A lysine in a loop of the target, a bacterial PIN domain-containing protein, marked this site: in the starting nanobody, tyrosines from both CDR1 and CDR3 lay against it. All structures and binding effects described here were inferred by computation, not observed.

Target sequence: MKVLLDTHALLWLISDDDRLSENAKLIFLNHGNRLFFSVASLWEICIKKSLEKIALKNGWLRTIQAEMEANTIQWLPIETAHCAELAELPFHHRDPFDRMLVAQAIVEDMQLLSRDSRLSDYAIERVW

Starting nanobody: EVQLVESGGGLVQPGGSLTLSCAASGFTFSDYVMAWYRQAPGKKRELVAYITDNGATHYMDSVKGRFTISRDNAKNSVYLQMNSLRAEDTAVYYCAKNYIVDPDDDSGYPGYWGQGTLVTVSS

Here is the predicted structure of the unmutated complex.
Amino acid sequence: MKVLLDTHALLWLISDDDRLSENAKLIFLNHGNRLFFSVASLWEICIKKSLEKIALKNGWLRTIQAEMEANTIQWLPIETAHCAELAELPFHHRDPFDRMLVAQAIVEDMQLLSRDSRLSDYAIERVW
Amino acid sequence: EVQLVESGGGLVQPGGSLTLSCAASGFTFSDYVMAWYRQAPGKKRELVAYITDNGATHYMDSVKGRFTISRDNAKNSVYLQMNSLRAEDTAVYYCAKNYIVDPDDDSGYPGYWGQGTLVTVSS
Repeated sequence: MKVLLDTHALLWLISDDDRLSENAKLIFLNHGNRLFFSVASLWEICIKKSLEKIALKNGWLRTIQAEMEANTIQWLPIETAHCAELAELPFHHRDPFDRMLVAQAIVEDMQLLSRDSRLSDYAIERVW
Repeated sequence: EVQLVESGGGLVQPGGSLTLSCAASGFTFSDYVMAWYRQAPGKKRELVAYITDNGATHYMDSVKGRFTISRDNAKNSVYLQMNSLRAEDTAVYYCAKNYIVDPDDDSGYPGYWGQGTLVTVSS
């Protein structure tokens, strides 16, 4: 299965956080799964940093990239097809970054690994 | 193995002071944003304050001017000086190491939590 991670899922994986569900842990351990992290999620982090709304550890991007390599997690770039799909999504909520992840999951035929049950309102398979 | 061990909690009268300590091990302490969170009975865990790797600090409005966060990278320790304590400060206080701290996200991005230390403010 192709699985798209949200930011919480990635950060809890790399920190071995107990908030990561048992099913999420099994998804990470299953070598038959292809794991992805979106450039849209990176973009959101960068926007919040530039607005001084969040604090980041020293070397945070290098740490994220190294942990993605160690866990065989691929970057998912934003493509024009993702943007086109976003334009057609219903407005179940307003977060543009969550809406981009949903659009990417639809276009790429991916499951979305997220604890946020509100994302199940979209025509995607949310797993947790 | 990552460990965060909080101490210094106790019973104190309104207007009193306490200093909380958190001893850290198992990671490169000086690279991380360190934070204190608290959880009152029946409430969600909330951010109190954080301190970045280079010493910049942030306080939530409810504690600003009364609490001071500090760190000692040589001792791998973070502290919370709590002054002018009020009944609403009663909670279990948790130390956390963080990749990212977002003050507007109450679920946060803390990488690891300690076991907590209880502070009770009561006359």

Numbering is sequential along each chain and follows no antibody scheme. That lysine was Lys57, and the binder's Val101, Tyr99 and Asp31 paired backbone to backbone with target Ala55, Lys57 and Asn58, respectively. Further along, CDR3 reached target His8, Leu11 and Arg19. Each candidate was made by mutating the best design so far, and only improvements were carried forward.

For the Tyr50→Trp/Tyr99→Arg candidate, predicted binding deteriorated sharply. Binder Tyr50 in CDR2 had rested on target Ala55, and Tyr99 in CDR3 on target Ile14, Lys57 and Thr63. No reliable pose emerged. A positive charge beside that lysine may have been unfavorable, though either mutation could have been responsible.

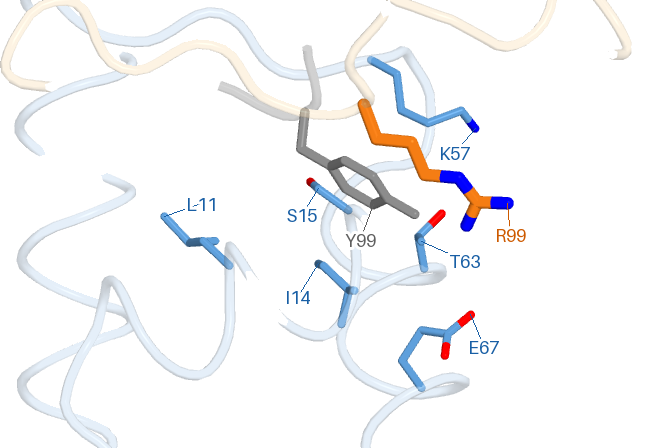
Tyr99→Arg near target Ile14, Lys57 and Thr63, with the old side chain gray, the new one orange and target residues blue. These views use one predicted model apiece and draw its polar contacts as dashes; the description keeps to bonds found in a majority of the models.

With Tyr32→Glu/Asp102→Phe, the binder was expected to bind far less avidly. The mutations removed the CDR1 ring lying on target Lys57 and the CDR3 carboxylate that formed a salt bridge with target Lys48. Either loss could have mattered, but the complex was too uncertain to reveal new contacts.

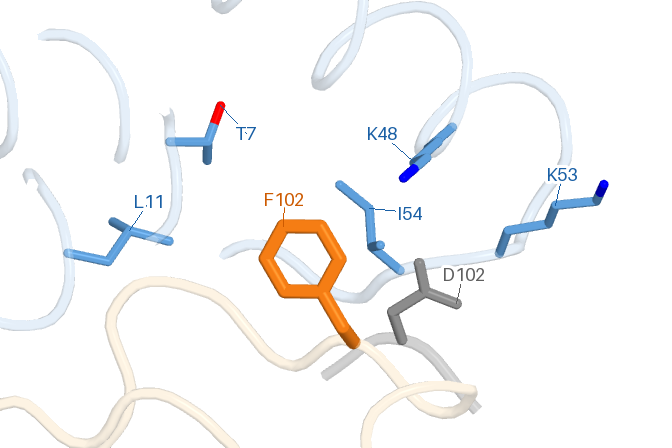
Asp102→Phe beside target Lys48, Lys53 and Ile54.

In silico, the affinity of Asn98→Ile/Asp105→Glu declined relative to the starting design. In CDR3, Asn98 had only grazed target Lys57, while Asp105 had hydrogen-bonded to target His8. The longer glutamate might have fitted that bond poorly, but there was no dependable pose to check.

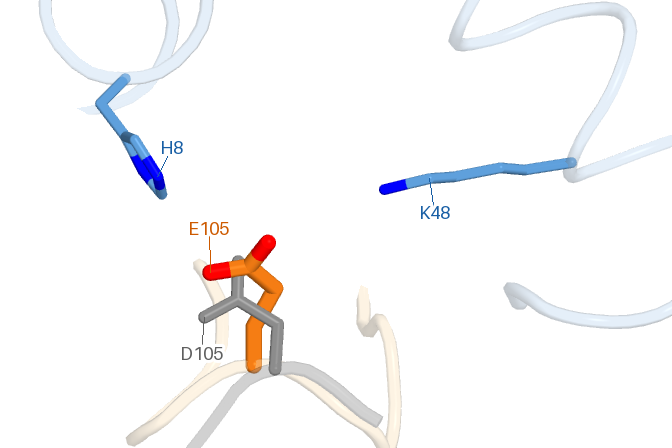
Asp105→Glu with target His8 and Lys48.

Modeled next, Tyr109→Lys/Gly111→Gln appeared to leave binding about the same. Binder position 109 exchanged packing on target His8 and Leu11 for contact with Arg19, and the new glutamine settled against target Ser15, which glycine had hardly reached. Gains and losses in CDR3 may have balanced, and the starting design stayed.

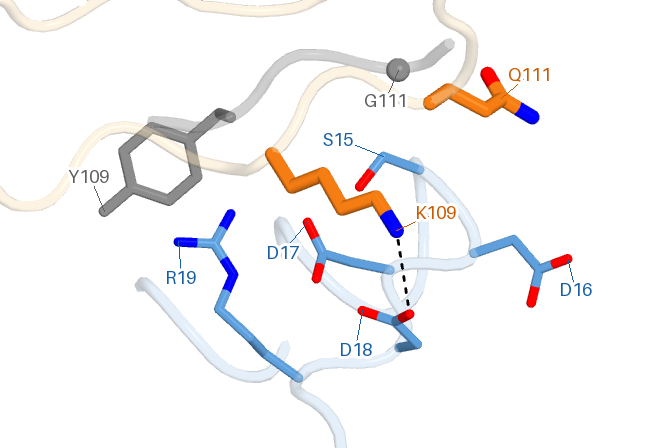
Tyr109→Lys/Gly111→Gln near target Ser15, Asp17 and Arg19, with the old binder laid onto the new pose.

For Asp102→Gly/Gly108→Val, binding probably weakened, according to the model. The valine met target Leu11, but the salt bridge to target Lys48 disappeared, as did hydrogen bonds to target His8 from binder Asp105 and the backbone at 108. Moving a flexible glycine from one place to another may have reshaped CDR3.

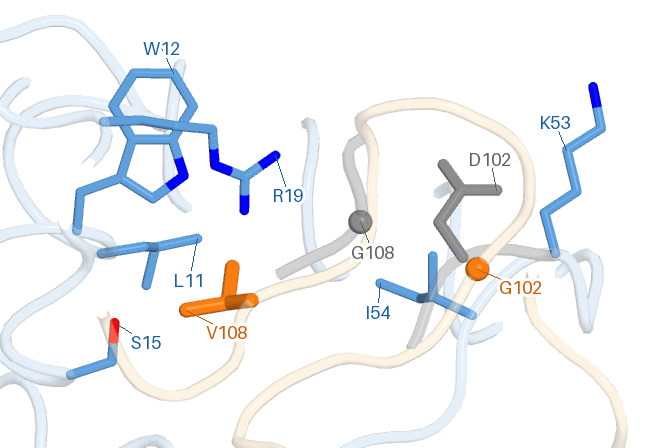
Asp102→Gly/Gly108→Val near target Leu11, Lys53 and Ile54, with the old binder laid onto the new pose.

With Tyr32→Trp/Tyr99→Trp, the binder was predicted to bind more avidly. Binder Trp32 still lay on target Lys57. Binder Trp99 kept the tyrosine's contacts, added packing against target Leu11 and Ile64, and hydrogen-bonded to target Ser15. An indole offers a broad nonpolar face and an NH donor, which plausibly suited this helical patch, although neither mutation was tested alone. This became the best design so far.

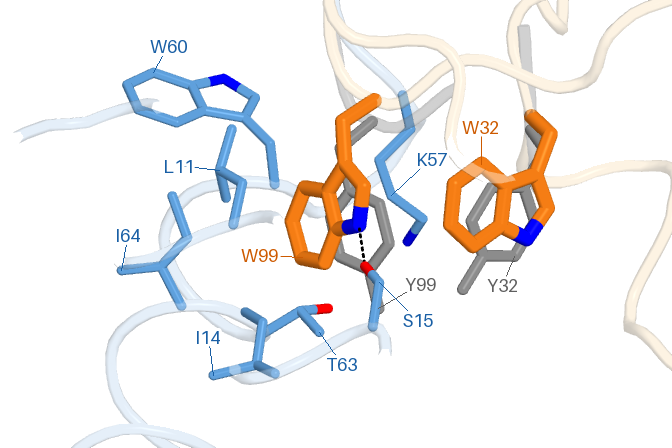
Tyr32→Trp/Tyr99→Trp among target Leu11, Ile14, Ser15, Lys57 and Ile64.

The computed affinity of Asp31→Asn/Asp53→Glu/Asp102→Gly fell below that of the new best design. Binder Asn31 preserved the bonds to target Asn58, and position 53 in CDR2 remained peripheral. Glycine at 102 again gave up the salt bridge to target Lys48 and most contact with Ile54. That seemed the likeliest cost, despite new packing of binder Tyr109 on target Trp12.

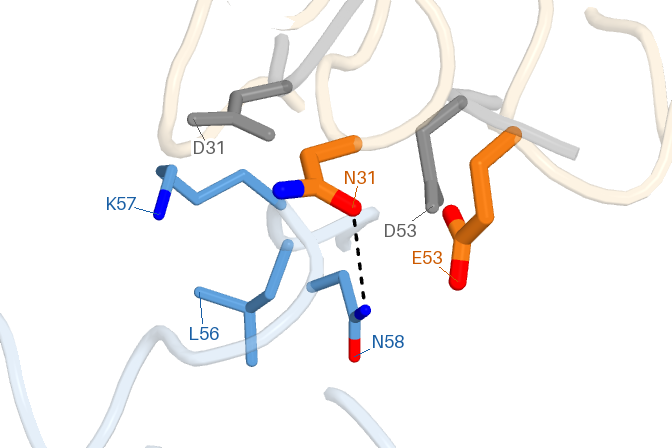
Asp31→Asn/Asp53→Glu beside target Leu56, Lys57 and Asn58.

When Ile100→Leu/Tyr109→Lys was modeled, it appeared to enhance binding. Binder Leu100 held target Leu11 and Leu56 but lost Ile54, and the lysine only skimmed the surface. The gains lay elsewhere: binder Trp99 reached target Leu56, and binder Asp106 made a backbone hydrogen bond with target Arg19. CDR3 may therefore have seated better as a whole. Both mutations were carried forward.

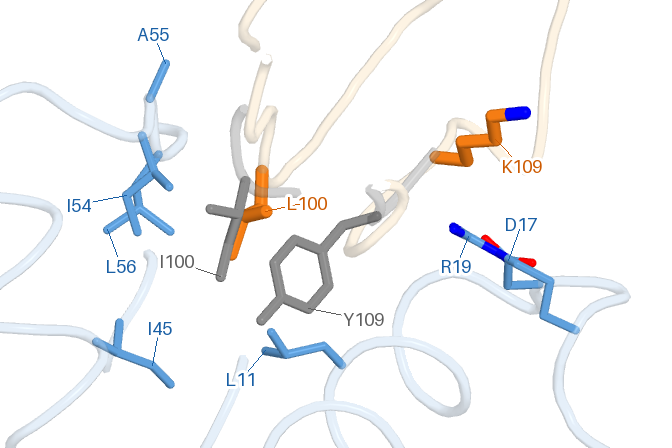
Ile100→Leu/Tyr109→Lys with target Leu11, Asp17, Arg19, Ile54 and Leu56.

For Thr52→Met/Trp99→Gln/Lys109→Glu, predicted binding deteriorated greatly, and the binder could not be placed with confidence. Thr52 in CDR2 had scarcely touched target Ala55. Glutamine probably could not replace the indole's extensive nonpolar packing, and glutamate at 109 may have been repelled by target Asp17 and Asp18.

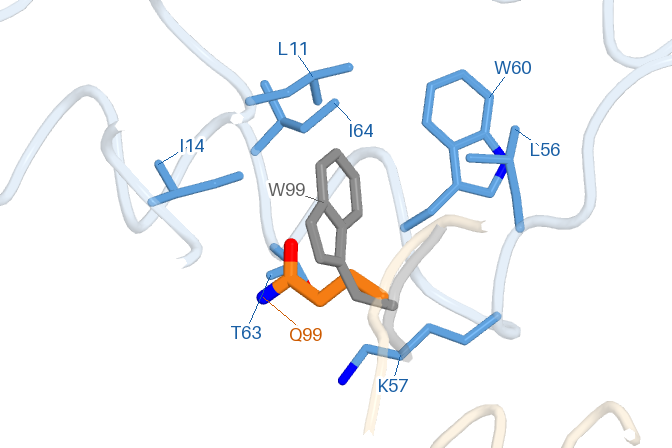
Trp99→Gln among target Leu11, Ile14, Leu56, Lys57 and Ile64.

With Val101→Ser/Asp106→Ser, the binder was expected to bind less avidly. Binder Ser101 kept the backbone pairing with target Ala55, but position 106 let go of target Arg19, and binder Asp105 lost its bond to target His8. New contacts with target Ser15 and Asp18 apparently did not compensate.

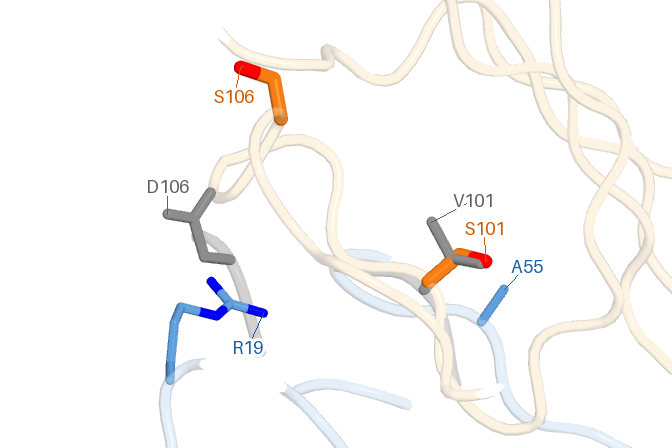
Val101→Ser/Asp106→Ser with target Arg19 and Ala55.

In silico, the affinity of Asn98→Asp/Trp99→Val/Gly108→Arg dropped far below the best design so far. The valine retained target Leu11 and Lys57, including the backbone bond, but lost Ile14, Ser15, Leu56 and Ile64. The arginine spread over target His8, Leu11 and Trp12, while binder Asp106 lost its bond to target Arg19. Valine was probably too small to fill the indole's place, though the other mutations may have contributed.

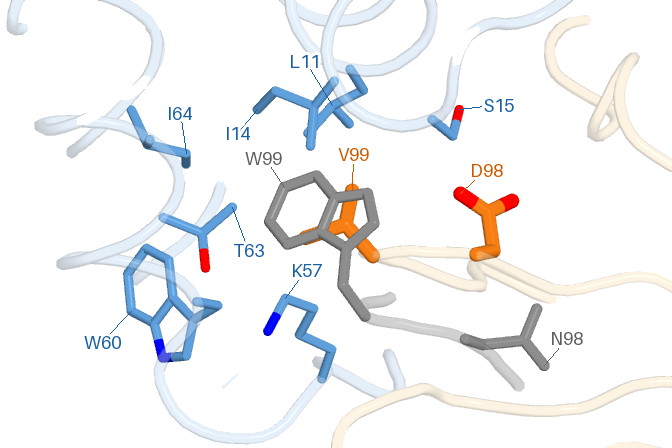
Asn98→Asp/Trp99→Val near target Leu11, Ile14, Ser15 and Lys57.

Modeling Asp53→Ser/Leu100→Tyr suggested that binding was essentially unaffected. The tyrosine kept target Leu11 and Leu56 and added Ile54, whereas the shorter serine largely withdrew from target Asn58. These effects may have been small or offsetting, and neither mutation was kept.

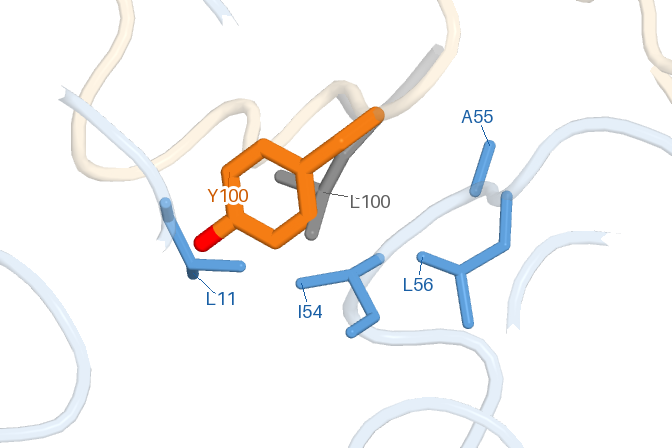
Leu100→Tyr beside target Leu11, Ile54 and Leu56.

For Leu100→Tyr/Val101→Ile, predicted binding persisted roughly unchanged. The tyrosine again added target Ile54, and the isoleucine maintained the backbone bond to target Ala55. There seemed to be room for a ring at binder position 100 but no clear reward, so the best design so far stood.

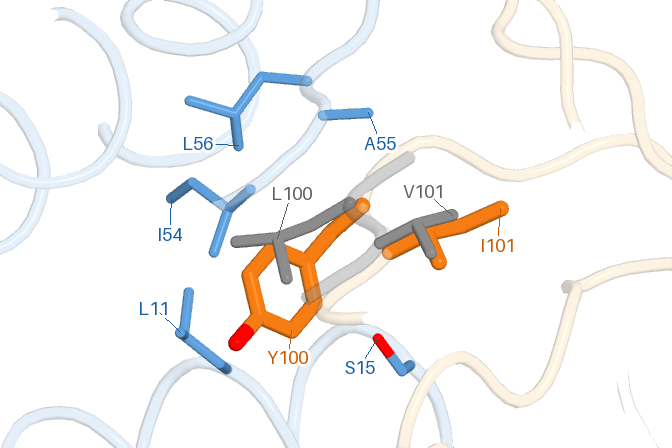
Leu100→Tyr/Val101→Ile with target Leu11, Ile54, Ala55 and Leu56.

With Val33→Ile/Asn54→Thr/Val101→Ile, the binder was computed to bind more avidly. Ile33 in CDR1 covered target Ala55 and Leu56 as valine had, Thr54 in CDR2 made no lasting contact, and binder Ile101 kept its backbone bond. The unchanged contacts did not explain the gain, although slightly larger branched side chains might have fitted more snugly. All three mutations were carried forward.

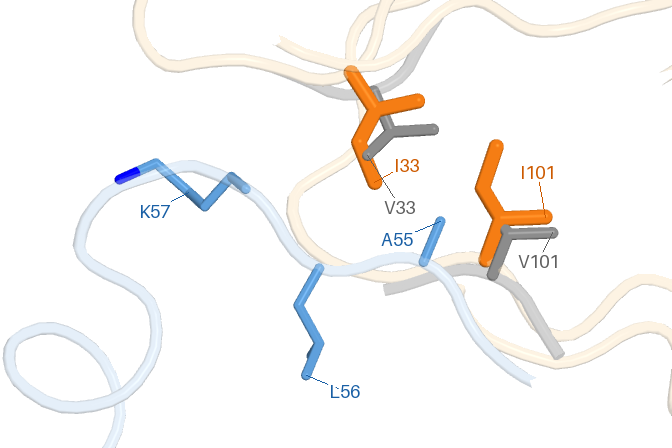
Val33→Ile/Val101→Ile along target Ala55, Leu56 and Lys57.

The modeled affinity of Asp53→Ser/Leu100→Tyr/Asp102→Leu was on par with the best design so far, which was retained. Contact with target Asn58 and Leu56 thinned, and the salt bridge to target Arg19 passed from binder Asp105 to Asp106. Binder Asp102 had by now only been packing on target Ile54; leucine kept that contact and added target His8, suggesting that the charge was dispensable at this stage.

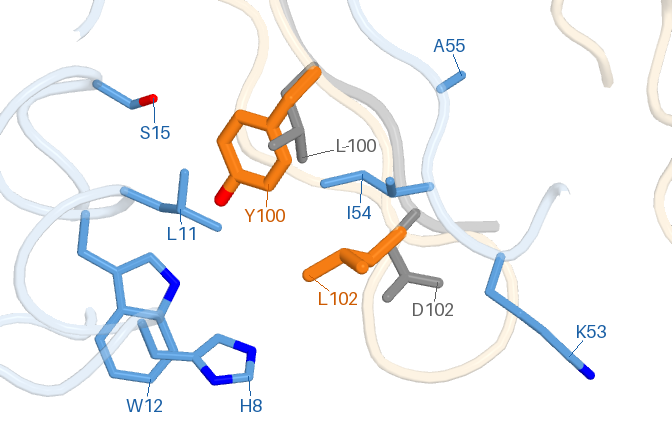
Leu100→Tyr/Asp102→Leu near target His8, Leu11 and Ile54.

In the model, Asp53→Ser/Leu100→Tyr/Asp106→Pro appeared to impair binding. The serine again eased off target Asn58, the tyrosine hydrogen-bonded to target Trp12 while contact with Leu56 vanished, and the backbone bond to target Arg19 was lost. Since the first two mutations had been tolerated together in other backgrounds, the rigid proline was the likeliest cause, perhaps by bending CDR3.

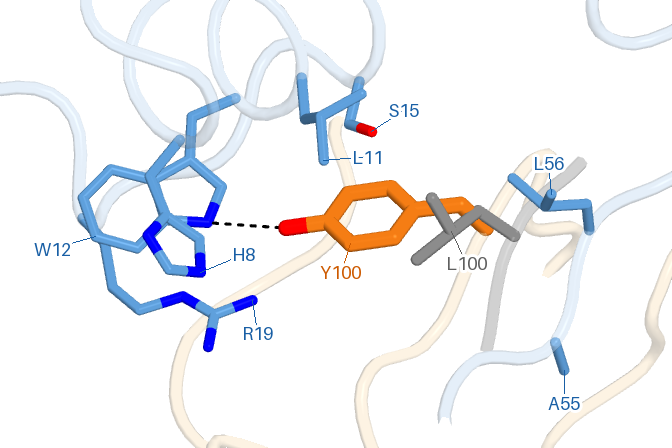
Leu100→Tyr with target Leu11, Trp12 and Leu56.

For Asp31→Ser/Gly108→Glu, binding was predicted to deteriorate severely. Ser31 in CDR1 kept the backbone pairing with target Asn58 but lost the additional hydrogen bond and packing there. The glutamate made only glancing contacts, and binder Lys109 lost a salt bridge it had by then formed with target Asp18. Either mutation could have done the damage.

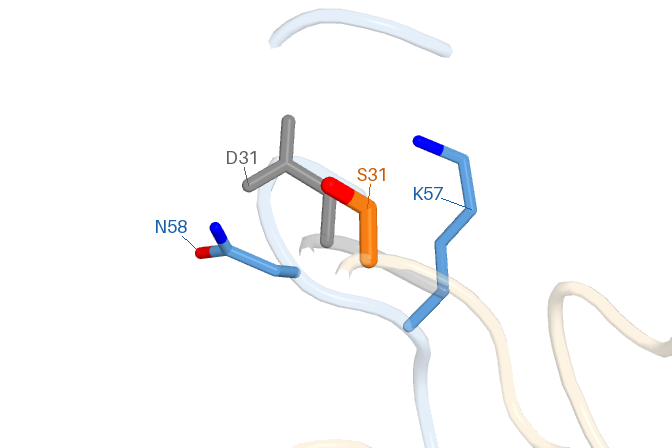
Asp31→Ser beside target Lys57 and Asn58.

With Asp53→Asn/Ile101→Met, the binder was expected to bind less avidly. The asparagine loosened contact with target Asn58, while the methionine kept the backbone bond to target Ala55. Serine at 53 had loosened the same contact without evident cost, so losing the β-branched residue at 101, which favors an extended backbone, may have mattered more.

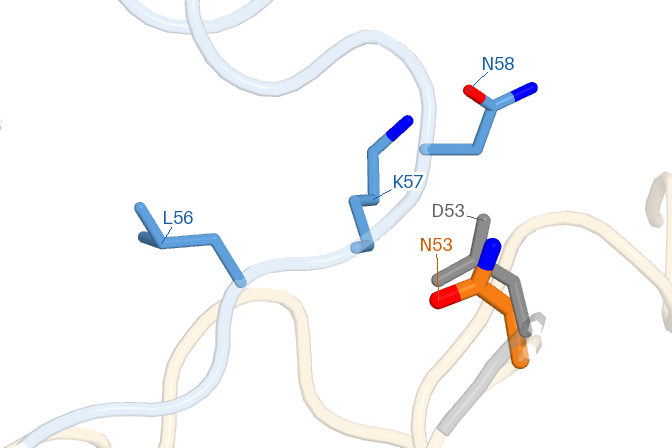
Asp53→Asn near target Leu56, Lys57 and Asn58.

The best design overall carried Tyr32→Trp/Val33→Ile/Asn54→Thr/Tyr99→Trp/Ile100→Leu/Val101→Ile/Tyr109→Lys. It was predicted to bind far better than the starting nanobody, with a confidently modeled interface.

Final sequence: EVQLVESGGGLVQPGGSLTLSCAASGFTFSDWIMAWYRQAPGKKRELVAYITDTGATHYMDSVKGRFTISRDNAKNSVYLQMNSLRAEDTAVYYCAKNWLIDPDDDSGKPGYWGQGTLVTVSS

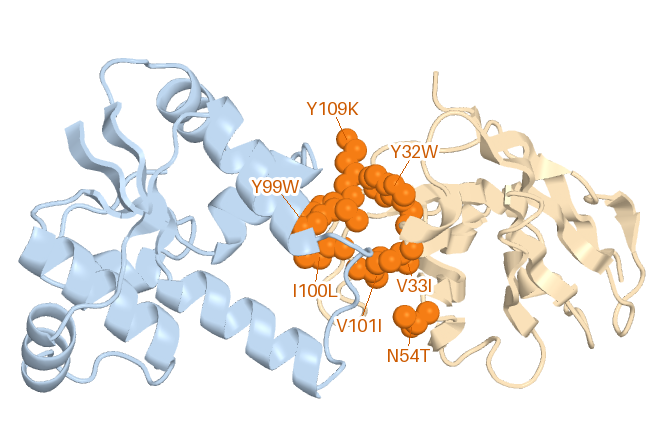
The whole final complex, with the target pale blue, the binder pale orange and side chains that differ from the start as orange spheres.

The predictions favored a binder that paired its backbone at 31, 99 and 101 with the target's Ala55 to Asn58 loop and surrounded those bonds with nonpolar side chains. Central to this was tryptophan at 99, spanning that loop and target Leu11, Ile14 and Ile64 while bonding to Ser15. Around it, the favored binder had an aromatic ring at 32, isoleucine at 33, leucine or tyrosine at 100, a β-branched hydrophobic residue at 101, and enough side chain at 102 to reach target Ile54. Polar residues held the rim: binder Asp31 met target Asn58, binder Asp105 and Asp106 engaged the target's His8 and Arg19 patch, and binder Lys109 faced target Asp17 and Asp18.

The predictions argued against arginine, glutamine or valine at binder position 99, serine or methionine at 101, glycine or phenylalanine at 102, serine at 31, glutamate at 32 or 109, and replacing Asp105, Asp106 or Gly108. Because every candidate combined mutations, these preferences remained inferences, best supported where the pattern recurred, as at positions 99, 102, 106 and 108.